# Reading an antibody interface, mutation by mutation

The target was a tellurite resistance-like domain-containing protein from Alphaproteobacteria, and the binder was an antibody Fv.

Target sequence: MTTDLPDGIKPYKRTATFSEDTVPAGLLAEHSTKDGVWGLIRIEEGKLRYVVTDPRRASTEVLLTPECEPGVVEPTILHRVEPVGAVRFHVQFLRVADATPFADKDEGGAHDQR

Starting binder: VH: QVQLQESGPGLVKPSETLSLTCTVSGFSLSLQASHWVRQAPGKGLEWLGVIEPRGLRVYNTPFTSRLTISVDTSKNQFSLKLSSVTAADTAVYYCARGRFESIEHWGQGTLVTVSS VL: EIVLTQSPDFQSVTPKEKVTITCRASQSIEVHLHWYQQKPDQSPKLLIKHASTLLSGIPSRFSGSGSGTDFTLTINSLEAEDAATYYCQQSFNYPFTFGQGTKLEIK

Modelled complex:
Amino acid sequence: MTTDLPDGIKPYKRTATFSEDTVPAGLLAEHSTKDGVWGLIRIEEGKLRYVVTDPRRASTEVLLTPECEPGVVEPTILHRVEPVGAVRFHVQFLRVADATPFADKDEGGAHDQR
Amino acid sequence: QVQLQESGPGLVKPSETLSLTCTVSGFSLSLQASHWVRQAPGKGLEWLGVIEPRGLRVYNTPFTSRLTISVDTSKNQFSLKLSSVTAADTAVYYCARGRFESIEHWGQGTLVTVSS
Amino acid sequence: EIVLTQSPDFQSVTPKEKVTITCRASQSIEVHLHWYQQKPDQSPKLLIKHASTLLSGIPSRFSGSGSGTDFTLTINSLEAEDAATYYCQQSFNYPFTFGQGTKLEIK
């Protein structure tokens, strides 16, 4: 349930591709997206650790690779990422078509830089 | 080791629904993106749409009202339905699979002719 | 929608010569461009992913370069078996798009 995308979900925004050297510090720290904003963490090359830290969810730590399913970022759920060596990855943001949250790549308290 | 095979009727009448199935042998459908691509005779490649892991479906803009891509994991198959076809939909249809970005494995293609 | 424009549309070439095919994107796609070869009556075959990464089993005479908007496929010493149509494809944003193709014929 919590790892499944809702019916009617649509992609609307994608980040640039990040490397271990260019990943924003906010993604490395605990952060979340705004209500209604989903994400897919897609690994292009290498490995990325995806850690769910929100007390409303089971604490999980998953090693994402190009050979596994993308990581699912659930709206408002606290998480972080951690490169494991050289990596290339991006985030695809999604929302249900009749929902219009104000979302951009700096949005939703996902970055601890505030 | 991964093989894809398109199947379905080669002739479809105008205004009807074109329906194709891709049977995949090898790894599970849930781990890679599954695409449909077509090529009208003598023309270039046209991307129709995809179903990704986690169930995200994306259709190319001209096809959003007519195209459905679906998956049957128990049969290791994914399928295409294109409604309200015209002669402009005559093409070789390819099923294809790959990692998110590149399309690594292609079926042999099947010609579908839309004609009275 | 990201438009990919290939050049030239058609080229007649002699074996052993160097061939260069270009692909220009309507906006930056970083390195998210891939090259395919399609021989007559065959399915497309992926040659190069991410602008410059040669797939396993593809002859080393093929290479790719570029980033942003301008990309090049090079065949350094053309073989007769390289007669085919070549397509670029971007994966930076949906919908994925293909270039219009470049047909190479052997003289």
């Amino acid at each position: 349930m919590t790892t499944d995308l809702p019916d009617g979900i649509k992609p609307y925004k994608r980040t640039a591709t990040f490397s271990e050297d260019t990943v924003p510090a906010g993604l490395l720290a605990e952060h979340s997206t705004k209500d209604g904003v989903w994400g897919l963490i897609r690994i292009e090359e290498g490995k990325l650790r995806y850690v769910v830290t929100d007390p409303r969810r089971a604490s999980t730590e998953v090693l994402l690779t190009p050979e596994c399913e993308p990581g699912v970022v659930e709206p408002t759920i606290l998480h972080r990422v951690e490169p494991v060596g050289a990596v290339r990855f991006h985030v695809q943001f999604l929302r249900v078509a009749d929902a219009t949250p104000f979302a951009d790549k700096d949005e939703g308290g996902a970055h601890d830089q505030r | 080791q991964v093989q894809l095979q398109e199947s379905g009727p080669g002739l479809v009448k105008p205004s009807e629904t074109l329906s194709l199935t891709c049977t995949v042998s090898g790894f599970s459908l849930s781990l890679q993106a599954s695409h449909w691509v077509r090529q009208a005779p003598g023309k270039g490649l046209e991307w129709l749409g995809v179903i990704e892991p986690r169930g995200l479906r994306v259709y190319n803009t001209p096809f959003t009202s007519r195209l459905t891509i679906s998956v049957d994991t128990s049969k290791n198959q994914f399928s295409l339905k294109l409604s309200s076809v015209t002669a402009a939909d005559t093409a070789v249809y390819y099923c294809a699979r790959g990692r998110f970005e590149s399309i690594e494995h292609w079926g042999q293609g099947t010609l579908v002719t839309v004609s009275s | 929608e990201i438009v990919l424009t290939q050049s030239p549309d058609f080229q007649s070439v002699t074996p052993k010569e160097k061939v260069t095919i270009t692909c220009r994107a309507s906006q930056s796609i970083e390195v998210h461009l891939h090259w395919y070869q399609q021989k007559p009556d065959q399915s497309p075959k992926l040659l190069i992913k991410h602008a410059s990464t040669l797939l396993s089993g593809i002859p080393s005479r093929f290479s790719g370069s570029g980033s942003g908007t301008d990309f090049t496929l090079t065949i350094n010493s053309l073989e007769a078996e390289d007669a085919a149509t070549y397509y670029c494809q971007q994966s930076f944003n949906y919908p994925f798009t293909f270039g219009q193709g470049t047909k190479l014929e052997i003289k």

Binder residues carry H: or L: for the heavy or light chain, while target residues have no prefix. Numbering runs sequentially along each chain. All structures and binding effects here were computed, and none was measured.

The site spanned several strands and their neighbouring loops. H:Leu56 and H:Val58 covered a hydrophobic patch of Ile9, Pro11 and Leu94. H:Arg54 and H:Arg99 reached an acidic loop running from Pro66 to Pro70. Among the target's basic residues, Arg42 paired with H:Glu52, and Arg14 lay against L:Phe92.

Each design was compared with the parent sequence, meaning the best one up to that point.

## Design 1: H:p.Leu56Glu and L:p.Tyr94Phe

As long as H:p.Leu56Glu and L:p.Tyr94Phe were included, the binder was predicted to underperform the parent sequence by a wide margin. In CDR-H2, H:Leu56 had rested against Ile9 and Leu94, while L:Tyr94 in CDR-L3 had only grazed Pro11 and Arg42. The variant could not be placed reliably, so its contacts were unknown. Burying a charge in a greasy patch was a plausible cause. Neither mutation was kept.

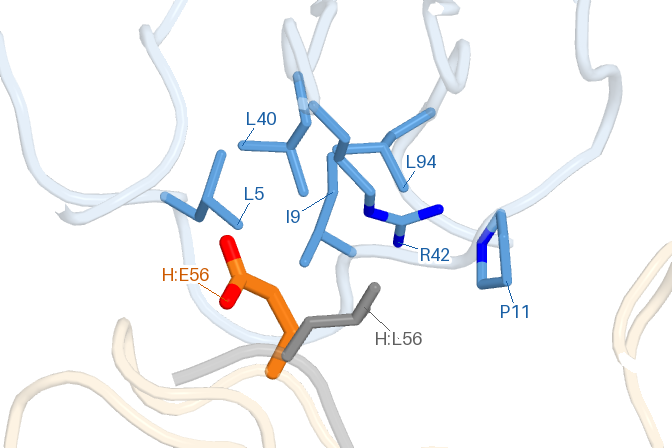
H:p.Leu56Glu is overlaid on the parent's pose near Ile9 and Leu94, with the old side chain gray, the new one orange and target residues blue. In every panel, a dashed line is a polar contact in that particular model; the discussion ignores those that don't recur across predictions.

## Design 2: H:p.Arg99Glu

After H:p.Arg99Glu, the binder was predicted to bind much as before. The CDR-H3 arginine had leaned on Pro66 and Glu67, hydrogen-bonding to the backbone of the first and forming a salt bridge with the second. Glutamate instead put a negative charge beside Glu67. That this reversal was tolerated suggested the salt bridge contributed little. The parent sequence stayed.

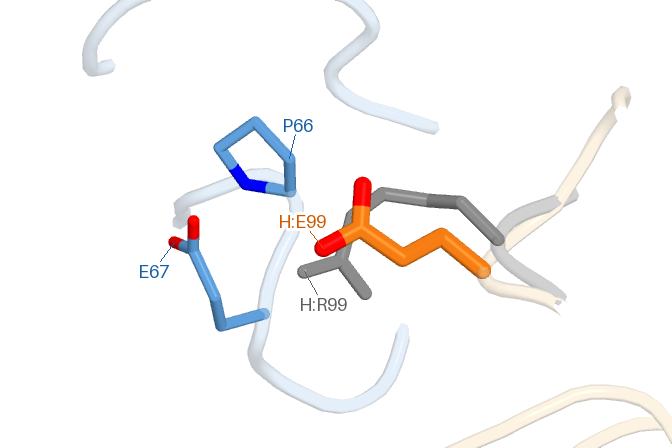
H:p.Arg99Glu is shown beside Pro66 and Glu67.

## Design 3: H:p.Leu56Ser and L:p.Tyr94Arg

H:p.Leu56Ser and L:p.Tyr94Arg made the antibody, by prediction, a much looser binder than the parent sequence. No dependable bound structure emerged. Small, polar serine probably could not replace leucine against Ile9 and Leu94, and L:Arg94 may have been repelled by Arg42. Both were dropped.

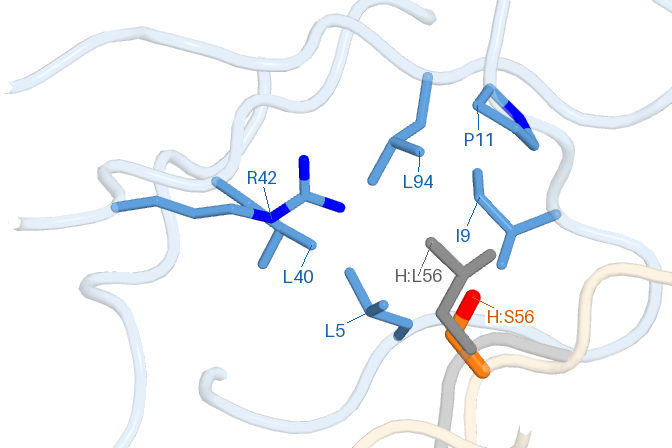
H:p.Leu56Ser is overlaid on the parent's pose near Ile9, Pro11 and Leu94.

## Design 4: H:p.Leu31Asp and H:p.Leu56Lys

Given H:p.Leu31Asp and H:p.Leu56Lys, the variant was expected to fall far short of the parent sequence in binding. Its placement was again uncertain. H:Leu31 in CDR-H1 had brushed Glu67 and Glu69, unwelcoming neighbours for aspartate, and lysine would have brought a charge to the hydrophobic patch. Neither was kept. Losing H:Leu56 was the common thread with designs 1 and 3, though it never happened in isolation.

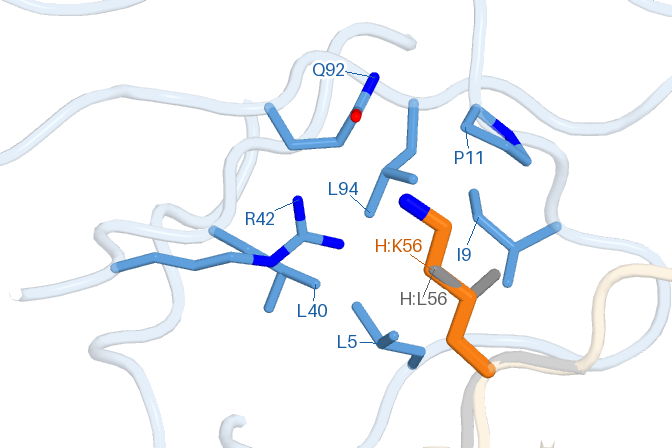
H:p.Leu56Lys is overlaid on the parent's pose near Ile9, Gln92 and Leu94.

## Design 5: H:p.Arg54Gln and H:p.Glu101Ala

With H:p.Arg54Gln and H:p.Glu101Ala included, the binder was predicted to underperform the parent sequence. In CDR-H2, glutamine preserved contact with Leu5, Pro70 and Val72, but left Leu40 and traded the Glu69 salt bridge for a hydrogen bond. In CDR-H3, alanine removed a negative charge near Glu44 and made no lasting contact. Any relief of repulsion apparently did not cover the losses, and the pair was discarded.

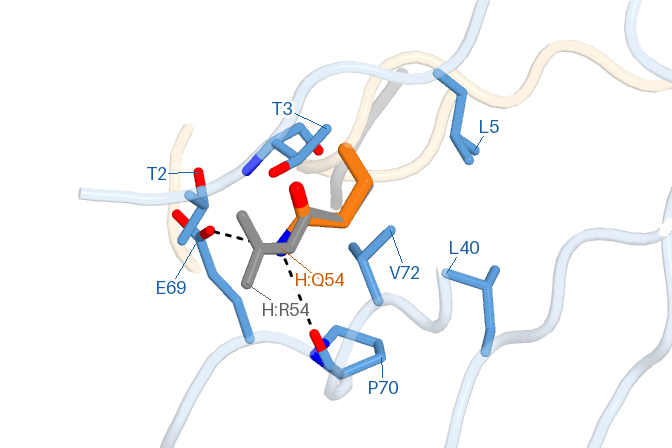
H:p.Arg54Gln is shown among Leu5, Leu40, Glu69, Pro70 and Val72.

## Design 6: H:p.Phe100Tyr

After H:p.Phe100Tyr, the binder was predicted to bind tighter. Both rings at this CDR-H3 position lay against Arg42 and His90, so the local contacts did not explain the gain. Elsewhere, H:Pro53 met Glu69, H:Arg54 formed a backbone hydrogen bond with Leu5, and L:Glu30 made a salt bridge with Arg14. The added hydroxyl may have shifted how the antibody sat. This became the parent sequence.

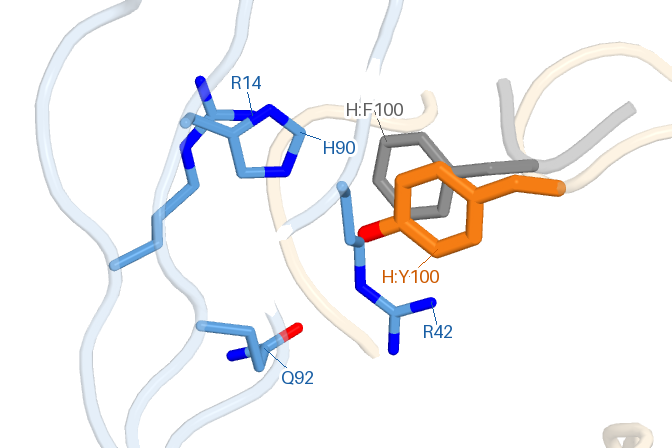
H:p.Phe100Tyr is shown with Arg14, Arg42, His90 and Gln92.

## Design 7: H:p.Glu101His and L:p.His32Trp

H:p.Glu101His and L:p.His32Trp gave a looser predicted binder than the parent sequence. H:His101 removed the like charge near Glu44 but only skimmed His90. In CDR-L1, tryptophan kept the packing of L:His32 against Glu44 without its hydrogen bond to Thr17. The salt bridge from L:Glu30 to Arg14 also vanished, perhaps displaced by the larger ring. Neither mutation went forward.

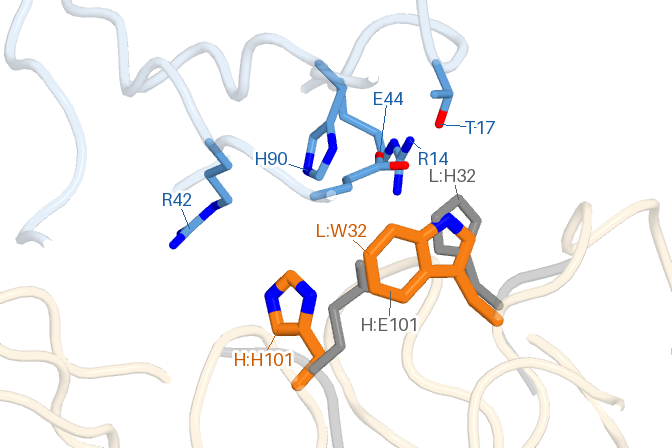
L:p.His32Trp and H:p.Glu101His are shown with Arg14, Thr17, Glu44 and His90.

## Design 8: H:p.Leu31Asn and H:p.Arg54Val

Given H:p.Leu31Asn and H:p.Arg54Val, the variant was expected to surpass the parent sequence in binding. Where leucine had made no stable contact, H:Asn31 hydrogen-bonded to the backbone of Pro66 and Cys68 and nestled against Cys68 and Glu69. H:Val54 gave up arginine's hydrogen bonds and Glu69 salt bridge, fitting against nonpolar Leu5, Leu40 and Pro70. H:Tyr100 slipped off His90. An amide suits exposed backbone and valine suits a greasy surface, so either could have helped. Both entered the parent sequence.

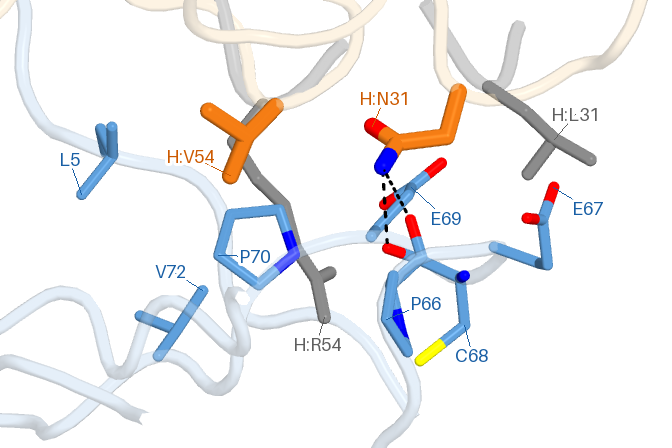
H:p.Arg54Val and H:p.Leu31Asn are shown with Leu5 and the loop from Pro66 to Pro70.

## Design 9: L:p.Glu30Asn

As long as it carried L:p.Glu30Asn, the binder was predicted to trail the parent sequence. This CDR-L1 glutamate had formed a salt bridge with Arg14 and a hydrogen bond with Thr17. Neutral asparagine made only glancing contact with Thr17 and Arg88, suggesting that the carboxylate mattered. Glutamate stayed.

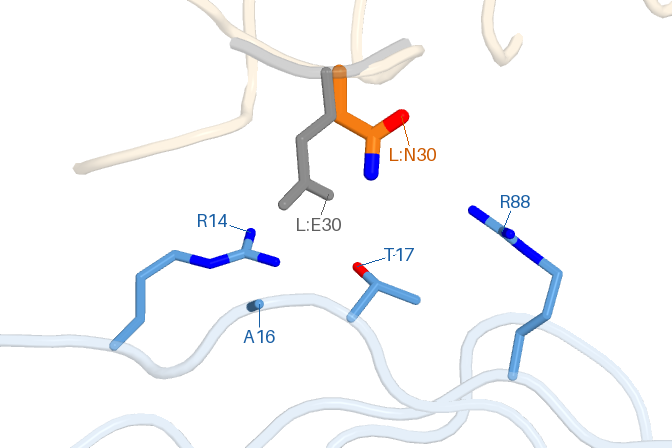
L:p.Glu30Asn is shown near Arg14, Ala16, Thr17 and Arg88.

## Design 10: H:p.Glu52Ile

After H:p.Glu52Ile, the binder was predicted to bind far more loosely. Isoleucine in CDR-H2 could not sustain the salt bridge and hardly reached Arg42. Other contacts shifted too: H:Val54 left Leu5, H:Asn31 lost its bond to Cys68, and Arg14 switched partners from L:Glu30 to H:Glu101. New packing against Glu67 and Ile43 did not compensate. H:Glu52 appeared to anchor the wider interface, and it was retained.

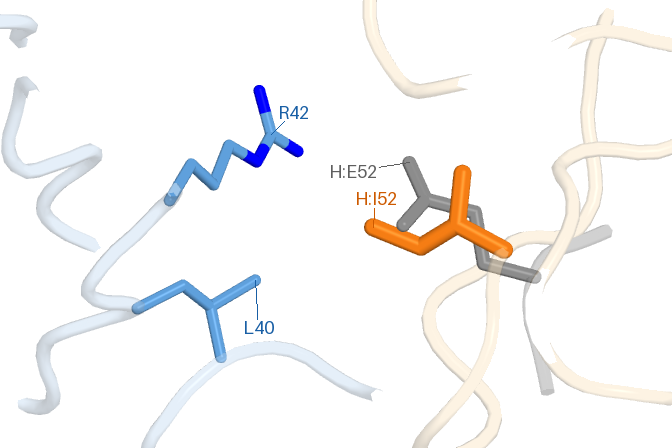
H:p.Glu52Ile is shown beside Leu40 and Arg42.

## Design 11: H:p.Leu29Asp and L:p.Phe92Tyr

H:p.Leu29Asp and L:p.Phe92Tyr made the antibody, as modelled, a tighter binder than the parent sequence. In CDR-H1, aspartate touched Glu67 where leucine had made no steady contact. H:Ser30 gained hydrogen bonds to the Glu67 backbone, and H:Asn31 also closed against that residue. In CDR-L3, tyrosine preserved phenylalanine's packing and backbone hydrogen bond with Arg14. A closer CDR-H1 fit may have outweighed bringing acids together, although neither mutation was tested alone. Both joined the parent sequence.

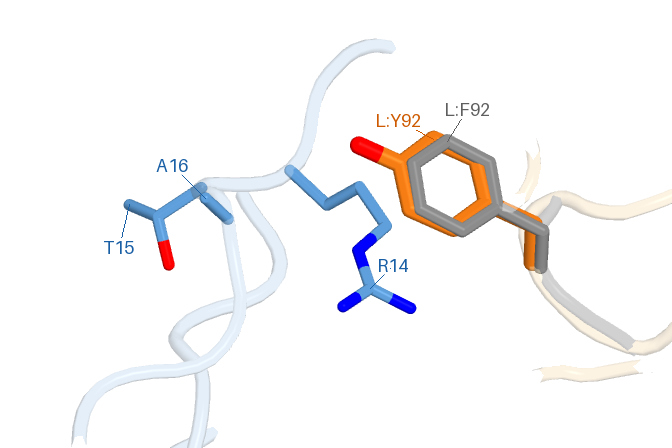
L:p.Phe92Tyr is shown with Arg14, Thr15 and Ala16.

## Design 12: H:p.Val54Tyr and H:p.Glu101Asp

Given H:p.Val54Tyr and H:p.Glu101Asp, the variant was expected to roughly equal the parent sequence in binding. Tyrosine kept valine's contacts, extended to Thr3, Glu69 and Val72, and hydrogen-bonded to the backbone of Leu5 and Pro70. The shorter H:Asp101 withdrew from Glu44. H:Arg99 gained a bond to Pro66, while H:Ser30 lost its backbone-to-backbone bond with Glu67. The extra contacts brought no net benefit, and the pair was not adopted.

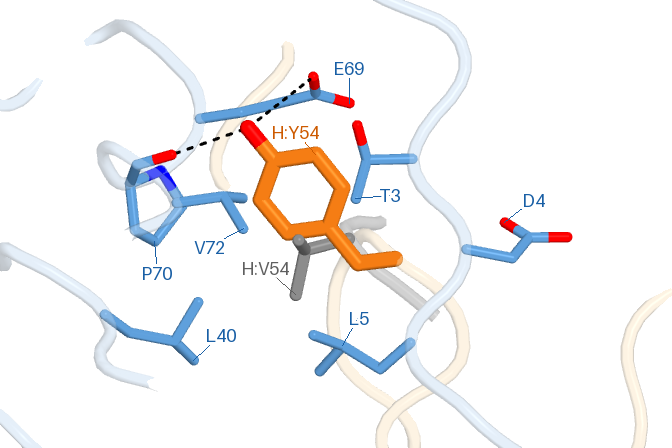
H:p.Val54Tyr is shown among Thr3, Leu5, Leu40, Glu69, Pro70 and Val72.

## Design 13: L:p.His32Ser

With L:p.His32Ser included, the binder was predicted to track the parent sequence closely. Serine lost histidine's hydrogen bond to Thr17 and only brushed Arg14. That bond seemed dispensable, perhaps because L:Glu30 also engaged Thr17. Histidine remained.

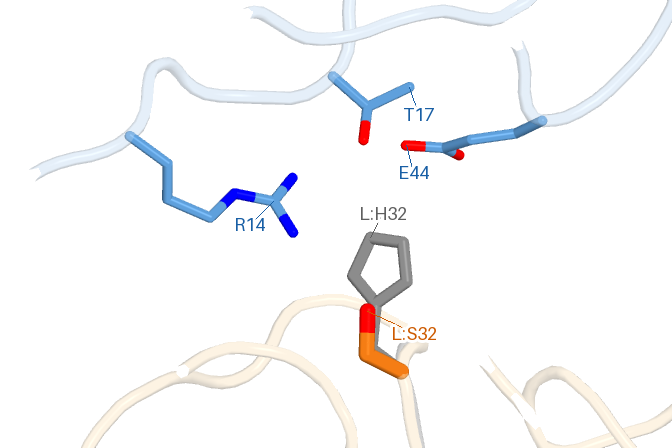
L:p.His32Ser is shown near Arg14, Thr17 and Glu44.

## Design 14: H:p.Ser30Asn

After H:p.Ser30Asn, predicted binding stayed about the same. Asparagine kept the backbone-to-backbone hydrogen bond with Glu67, though serine's side-chain bond was gone. This CDR-H1 position probably worked mostly through its main chain. The parent sequence was unchanged.

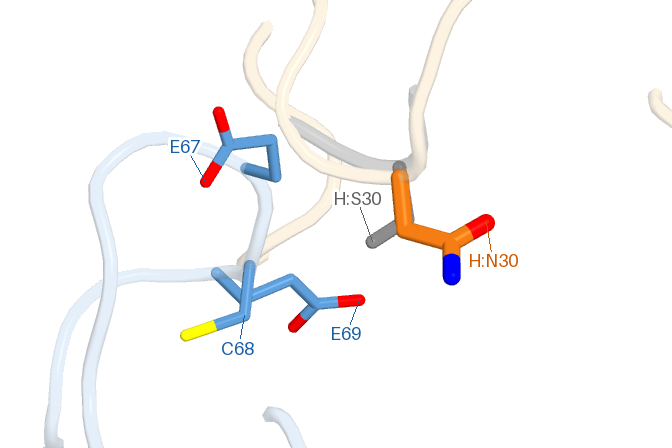
H:p.Ser30Asn is shown beside Glu67, Cys68 and Glu69.

## Design 15: H:p.Leu56Ile and H:p.Arg99Val

H:p.Leu56Ile and H:p.Arg99Val made the antibody, by prediction, a looser binder than the parent sequence. Isoleucine held Leu94 but lost Ile9. Valine abandoned Glu67 and scarcely reached Pro66, and H:Ser30 lost its main-chain bond to Glu67. Since H:Arg99 had been replaceable in design 2, the altered shape at H:Ile56 was a reasonable suspect, but the short valine could also have contributed. Both were rejected.

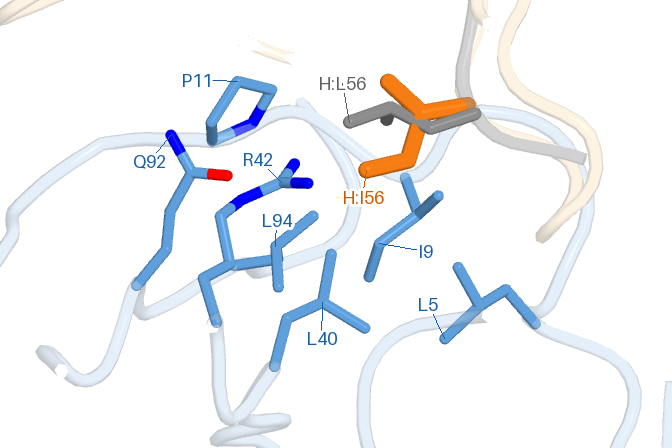
H:p.Leu56Ile is shown with Ile9, Pro11 and Leu94.

## What the target wanted

Design 11 ranked best overall, with far better predicted binding than the start and a confidently modelled interface. It carried H:p.Leu29Asp, H:p.Leu31Asn, H:p.Arg54Val, H:p.Phe100Tyr and L:p.Phe92Tyr.

Final binder: VH: QVQLQESGPGLVKPSETLSLTCTVSGFSDSNQASHWVRQAPGKGLEWLGVIEPVGLRVYNTPFTSRLTISVDTSKNQFSLKLSSVTAADTAVYYCARGRYESIEHWGQGTLVTVSS VL: EIVLTQSPDFQSVTPKEKVTITCRASQSIEVHLHWYQQKPDQSPKLLIKHASTLLSGIPSRFSGSGSGTDFTLTINSLEAEDAATYYCQQSYNYPFTFGQGTKLEIK

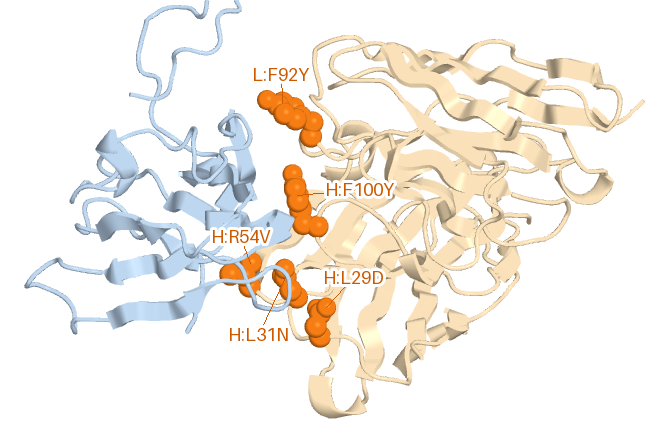
The final complex is shown with the target pale blue, the binder pale orange and side chains that differ from the start as orange spheres.

The predictions favored acids facing the target's arginines, above all H:Glu52 at Arg42 and then L:Glu30 at Arg14. They also preferred H:Tyr100 to phenylalanine against Arg42 and His90. Each of these preferences was supported by a single mutation.

Less directly, paired mutations favored H:Leu56 on Ile9 and Leu94, the amide of H:Asn31 along the acidic loop's backbone together with nonpolar H:Val54, and H:Asp29 together with an aromatic L:Tyr92. H:Ser30, H:Arg99 and L:His32 each tolerated a lone substitution, and no design that replaced H:Glu101 came out ahead, despite its closeness to Glu44.

The predictions argued against removing either arginine-facing acid, against polar or charged replacements for H:Leu56, and, more tentatively, against isoleucine there or a bulky ring in place of L:His32.